The target is a SEL1-like repeat protein from Alphaproteobacteria, or possibly one domain of it. Its binding site is built from helices and neighbouring loops, and its partner here is a 63-residue helical minibinder.

Target sequence: MKCLSICVGVLLTAAASPSLHAQSSGGLIRMPGDECRNIPYPLDASVVLSAEQEKALRCWFDSGSNDAGIRLVQSYMAEKPIDYPKAVAVLSVLVRESVPISGSLASKSLSVRPVSSTRIGFGDSISPAVERQRSPLAERILAQLYMAGRGVDKNPAAALKWIKRAEKGDDQVARELHQEWLAKGLVEK

Starting binder: MSEEAKKYYKEMEEYLKENKPSLYPLFKNSKGSIDAFFLLVFIAEELGIDAETFKELIDYQFQ

The predicted pose of the binder on its target:
Amino acid sequence: MKCLSICVGVLLTAAASPSLHAQSSGGLIRMPGDECRNIPYPLDASVVLSAEQEKALRCWFDSGSNDAGIRLVQSYMAEKPIDYPKAVAVLSVLVRESVPISGSLASKSLSVRPVSSTRIGFGDSISPAVERQRSPLAERILAQLYMAGRGVDKNPAAALKWIKRAEKGDDQVARELHQEWLAKGLVEK
Amino acid sequence: MSEEAKKYYKEMEEYLKENKPSLYPLFKNSKGSIDAFFLLVFIAEELGIDAETFKELIDYQFQ
Repeated sequence: MKCLSICVGVLLTAAASPSLHAQSSGGLIRMPGDECRNIPYPLDASVVLSAEQEKALRCWFDSGSNDAGIRLVQSYMAEKPIDYPKAVAVLSVLVRESVPISGSLASKSLSVRPVSSTRIGFGDSISPAVERQRSPLAERILAQLYMAGRGVDKNPAAALKWIKRAEKGDDQVARELHQEWLAKGLVEK
Repeated sequence: MSEEAKKYYKEMEEYLKENKPSLYPLFKNSKGSIDAFFLLVFIAEELGIDAETFKELIDYQFQ
């Protein structure tokens, strides 16, 4: 059967031994029946997170919270040495568009939209069930990591891709960085 | 902050004023903001700041 058959097969494998699969960047799979729903969001603005706060933010991040993801990245990048692998893993999710609103590039709200037949593309341009809107901040940070080769292999072409996307999302810092890179000959165009 | 941390903080301010003047106000006036945090991190990595000094700068910026 559709997602349940596939998810049951994956879940049975993961449930037998919860290993590194749920923590790998390529294994960011949200398990059906996730028990994060009643975990309070940590309201303090701490950069350094307790184990409890990190667990809570991870659950909210896995449920689609961009704020939780950014706070996780902030915590990983406040470490010394910086935990670049964990930061990149979270950033890679934050820059994905899981279900884009194709007719609304300027949509700012990550909202639980009512899923209706009208909202699912009948005559409206709105894409169905948008859970996560891409983060221009995350795109900018990822671009800077690619330019520096930190947590990823240095790749100015990838840095250009991500900095341009952040700039399209009205990130002023990304615009300044993009112009700097052009002026220094670090990227084409 | 230690004298070494004060020296690096001044270097970070001068770097921004010289190289990214439109971003200097963000670093100075939005202390504790998420954008100021990431500016601090990337400049600190550029300057090669040691772990102890980096921690002092984070604590100063985000107390």

At the site, the target offers nonpolar residues such as V73, M77, I141 and L145, along with charged ones such as K80, R140, R150 and E180. All structures here, and all verdicts on binding, come from computation rather than measurement. Each candidate is made from the best design so far, called the template, and compared with it.

Binder F38, in helix 3, nestles among target V73, Q74, M77, L137 and I141. Were the binder to carry F to Y at position 38, how would it fare? Worse than the template, by prediction. Tyrosine keeps those contacts and adds a hydrogen bond to the backbone of target Q74, while binder K20 nears the like charge of target K184. The new bond may not repay the cost of burying a hydroxyl.

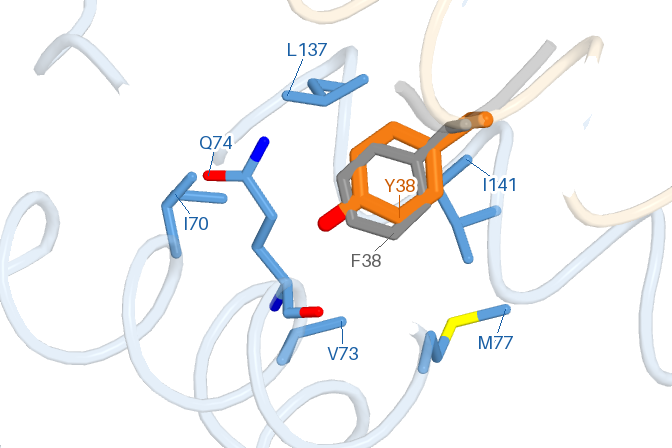
F to Y at position 38, with the old side chain gray, the new one orange, and target I70, V73, Q74, M77, L137 and I141 blue. Each close-up shows one of several predicted models, with close polar atoms joined by dashes; the description keeps to bonds found in a majority of the models.

In helix 2, binder S22 hydrogen-bonds to target E176. Does S to G at position 22 make a weaker binder? Not weaker, just about equivalent in the prediction, and the template keeps serine. Glycine only grazes E176, while binder K20 settles against target E180. The hydrogen bond seems dispensable.

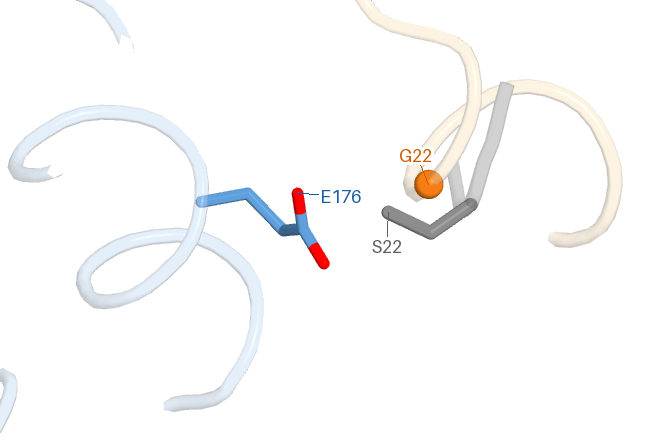
S to G at position 22, beside target E176.

Binder D50 sits in a loop, without lasting contact with the target. Is D to S at position 50 predicted to be an improvement? No, a step backward. Serine makes no lasting contact either, so the contacts leave this unexplained.

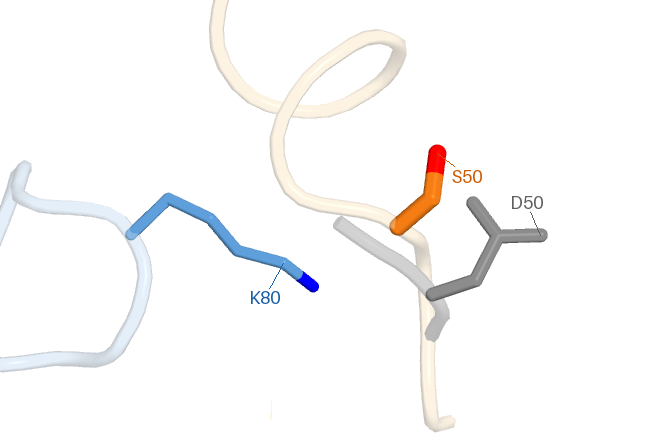
D to S at position 50, with target K80.

Binder E45, in helix 3, forms salt bridges with target K80 and R150, leans on I82 and R150, and hydrogen-bonds to Y84. How would E to D at position 45 fare? It is expected to do worse than the template. Only the bridge to R150 survives, and the binder shifts. Aspartate has the same charge but is one carbon shorter, so reach probably matters.

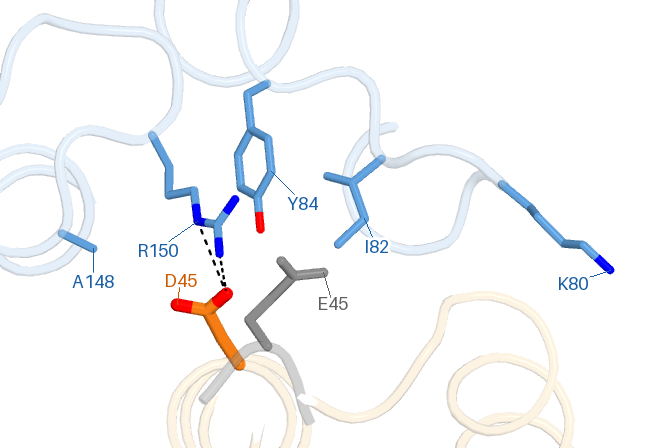
E to D at position 45, with target K80, I82, Y84, A148 and R150.

Binder L23, in helix 2, rests against target V173 and E176. Does L to Q at position 23 weaken binding? Yes, predicted binding is far weaker, and the candidate cannot be placed reliably on the target. A polar amide is plausibly a poor substitute for leucine against a valine.

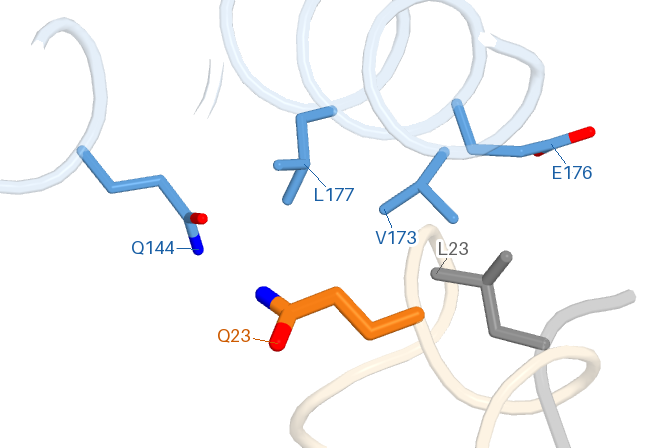
L to Q at position 23, laid onto the template's pose, with target Q144, V173, E176 and L177.

Binder A51, in helix 4, touches target K80. Is A to V at position 51 predicted to improve on the template? No, it loses ground. Valine touches the same lysine, so the contacts offer no explanation, though its branched side chain may suit a helix less well.

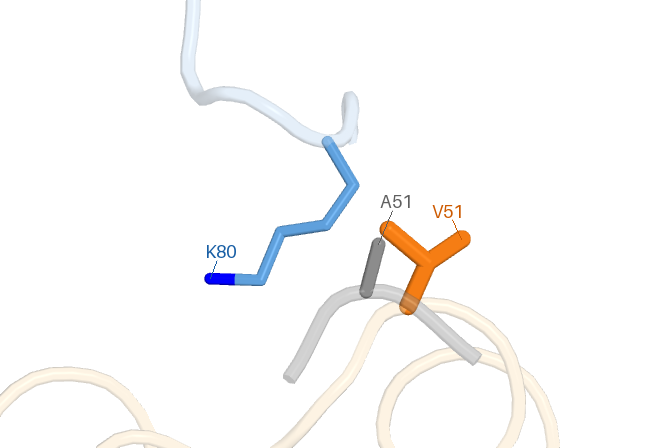
A to V at position 51, beside target K80.

Binder Y15, in helix 1, has no regular partner on the target. How would Y to H at position 15 compare? It is modelled as on par with the template, and tyrosine stays. Histidine finds no partner either. Binder N19 gains a backbone hydrogen bond to target K184, while binder K20 meets target E180 but nears the positive K184, changes that may cancel.

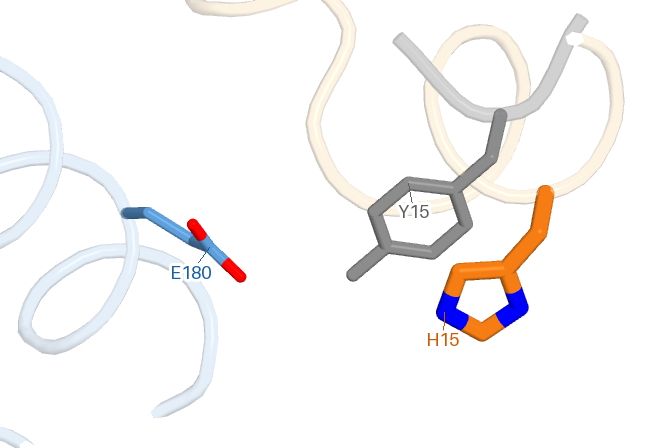
Y to H at position 15, with target E180.

Binder F62, in helix 4, just brushes target V47. Does F to M at position 62 make a weaker binder? Stronger, in fact, by prediction, and this candidate becomes the template. Methionine lies against V47, and binder I49 gains a backbone hydrogen bond to target K80. A flexible chain probably fits where the rigid ring cannot.

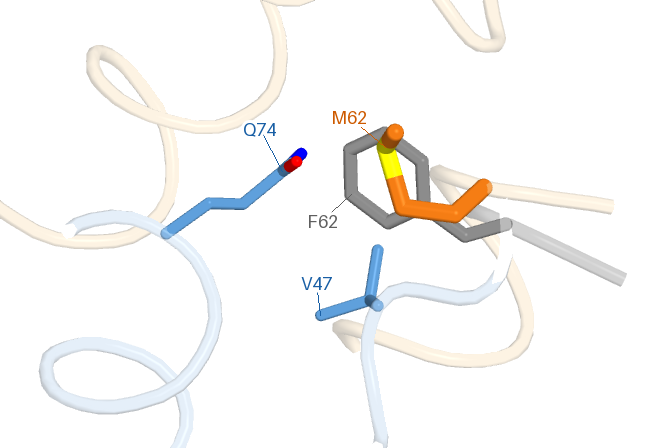
F to M at position 62, with target V47 and Q74.

Binder S33, in the loop before helix 3, has no persistent target contact. Is S to T at position 33 an expected improvement? No, a large step backward, with no dependable placement on the target. Contacts cannot explain it; perhaps the extra methyl disturbs the start of that helix.

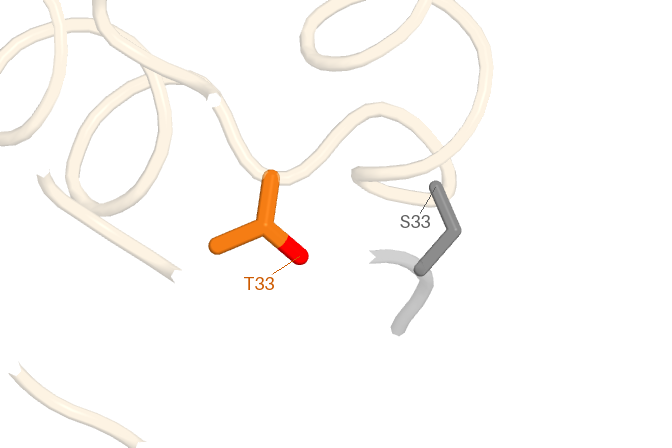
S to T at position 33, laid onto the template's pose, with no target residue near enough to draw.

Binder F54, in helix 4, presses against target A78 and K80. Were the binder to carry F to R at position 54, how would it fare? Better, the prediction says, so R54 joins M62 in the template. Arginine hydrogen-bonds to the backbone of target E79 and rests on target I82. Binder E52 gains contact and a salt bridge with target K80, while binder E45 and I49 lose their bonds to that lysine and binder V41 leaves target M77. A long hydrogen-bond donor seems to suit this target loop, though the rearrangement may also contribute.

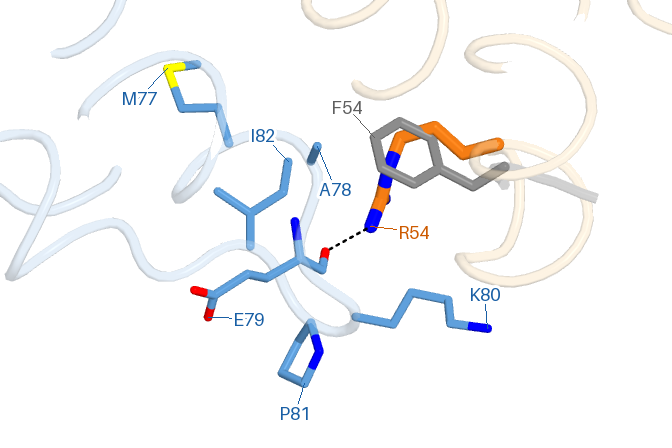
F to R at position 54, with target M77 through I82.

Binder I34, in helix 3, meets target I70, Q74 and L137. Does I to A at position 34 weaken binding? No, predicted binding is about equivalent, and isoleucine stays. Alanine only skims those residues, suggesting that bulk adds little here. Binder S22 trades close contact with target E176 for a backbone hydrogen bond to target Q172, and binder D35 nears the like charge of target D171.

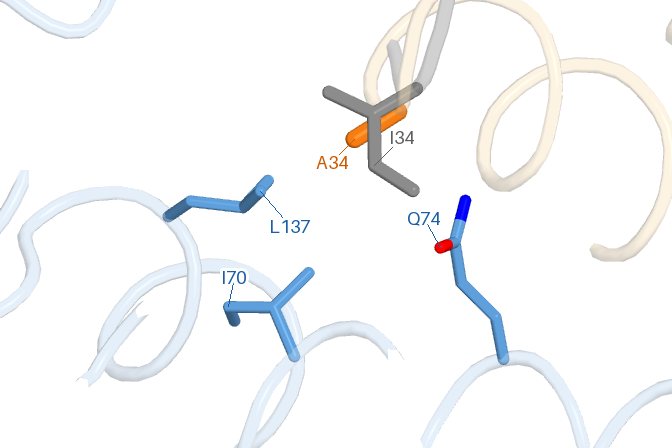
I to A at position 34, with target I70, Q74 and L137.

Binder K55, in helix 4, lies against target K80. Is K to Q at position 55 predicted to help? No, it is roughly equal and is not kept. Glutamine makes only glancing contact with target V48, A78 and K80, and binder E45 no longer leans on target R150. Removing a like charge may balance the looser fit.

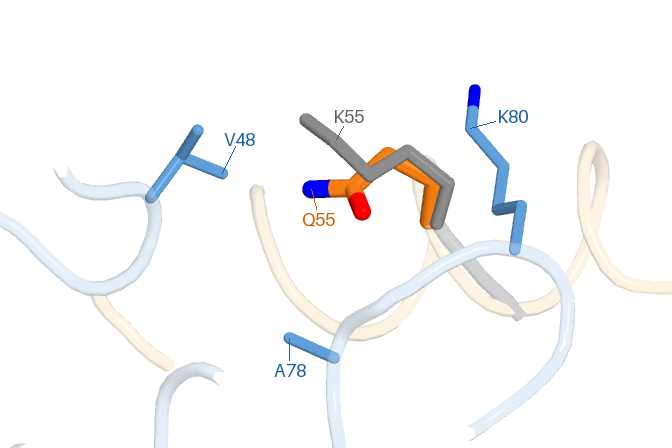
K to Q at position 55, with target V48, A78 and K80.

Binder E52, in helix 4, both rests on target K80 and forms a salt bridge with it. How would E to D at position 52 fare? It is expected to match the template, which stands. Aspartate keeps only the salt bridge, so charge may matter more than length here.

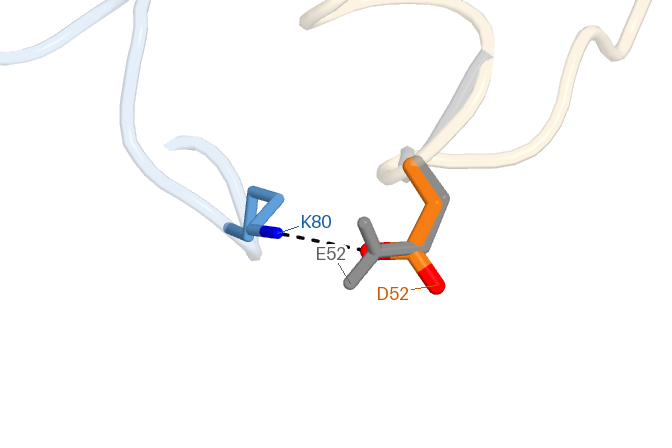
E to D at position 52, beside target K80.

Return to binder I34 and its target neighbours I70, Q74 and L137. Does I to V at position 34 make a weaker binder? About the same, as computed, so the template is unchanged. Valine gives up I70 but keeps the others. As with alanine, a smaller side chain appears sufficient.

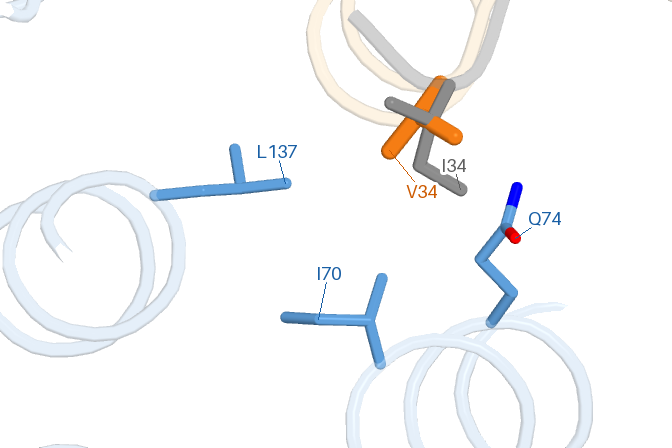
I to V at position 34, with target I70, Q74 and L137.

Binder I58, in helix 4, sits against target A78. Is I to T at position 58 a predicted improvement? No, a step backward. Threonine holds no lasting contact, binder I34 parts from target I70 and L137, and binder E45 from target I82. The larger, nonpolar isoleucine probably helps seat the binder.

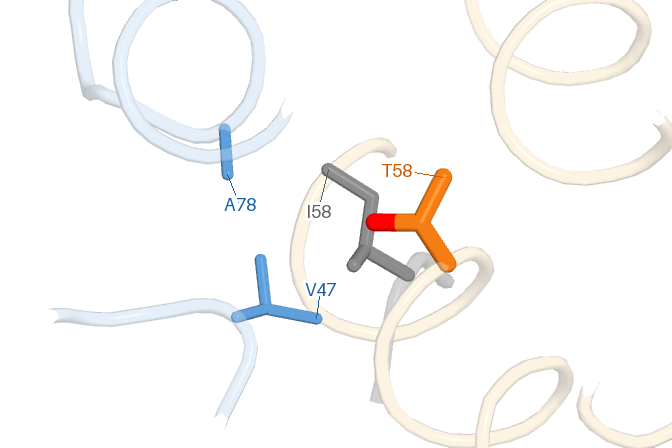
I to T at position 58, with target V47 and A78.

The best design carries F to R at position 54 and F to M at position 62. It is predicted to bind far better than the start, with a confidently modelled interface.

Final binder: MSEEAKKYYKEMEEYLKENKPSLYPLFKNSKGSIDAFFLLVFIAEELGIDAETRKELIDYQMQ

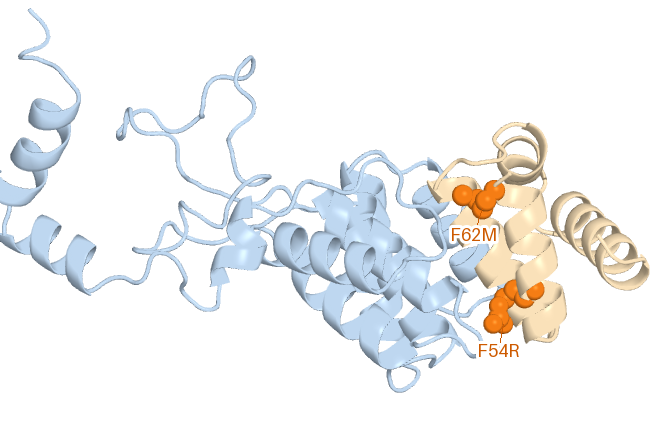
The final complex, with the target pale blue, the binder pale orange, and the changed side chains as orange spheres.

What, then, does this target want? The predictions favor a nonpolar centre on binder helix 3, where F37, F38 and F42 cover the target around Q74, M77 and I141, although only F38 is probed here. They also favor nonpolar support from binder L23 on target V173, I58 on target A78 and a flexible M62 on target V47.

Among polar residues, they favor a full-length glutamate at binder position 45 for target Y84 and R150, and arginine at 54 for the backbone of target E79. Either acid serves at 52 opposite target K80, and binder positions 15, 22, 34 and 55 tolerate the edits tried. The predictions disfavor added polarity at binder positions 23, 38 and 58, a shorter acid at 45, valine at 51, and even modest loop edits such as threonine at 33 or serine at 50.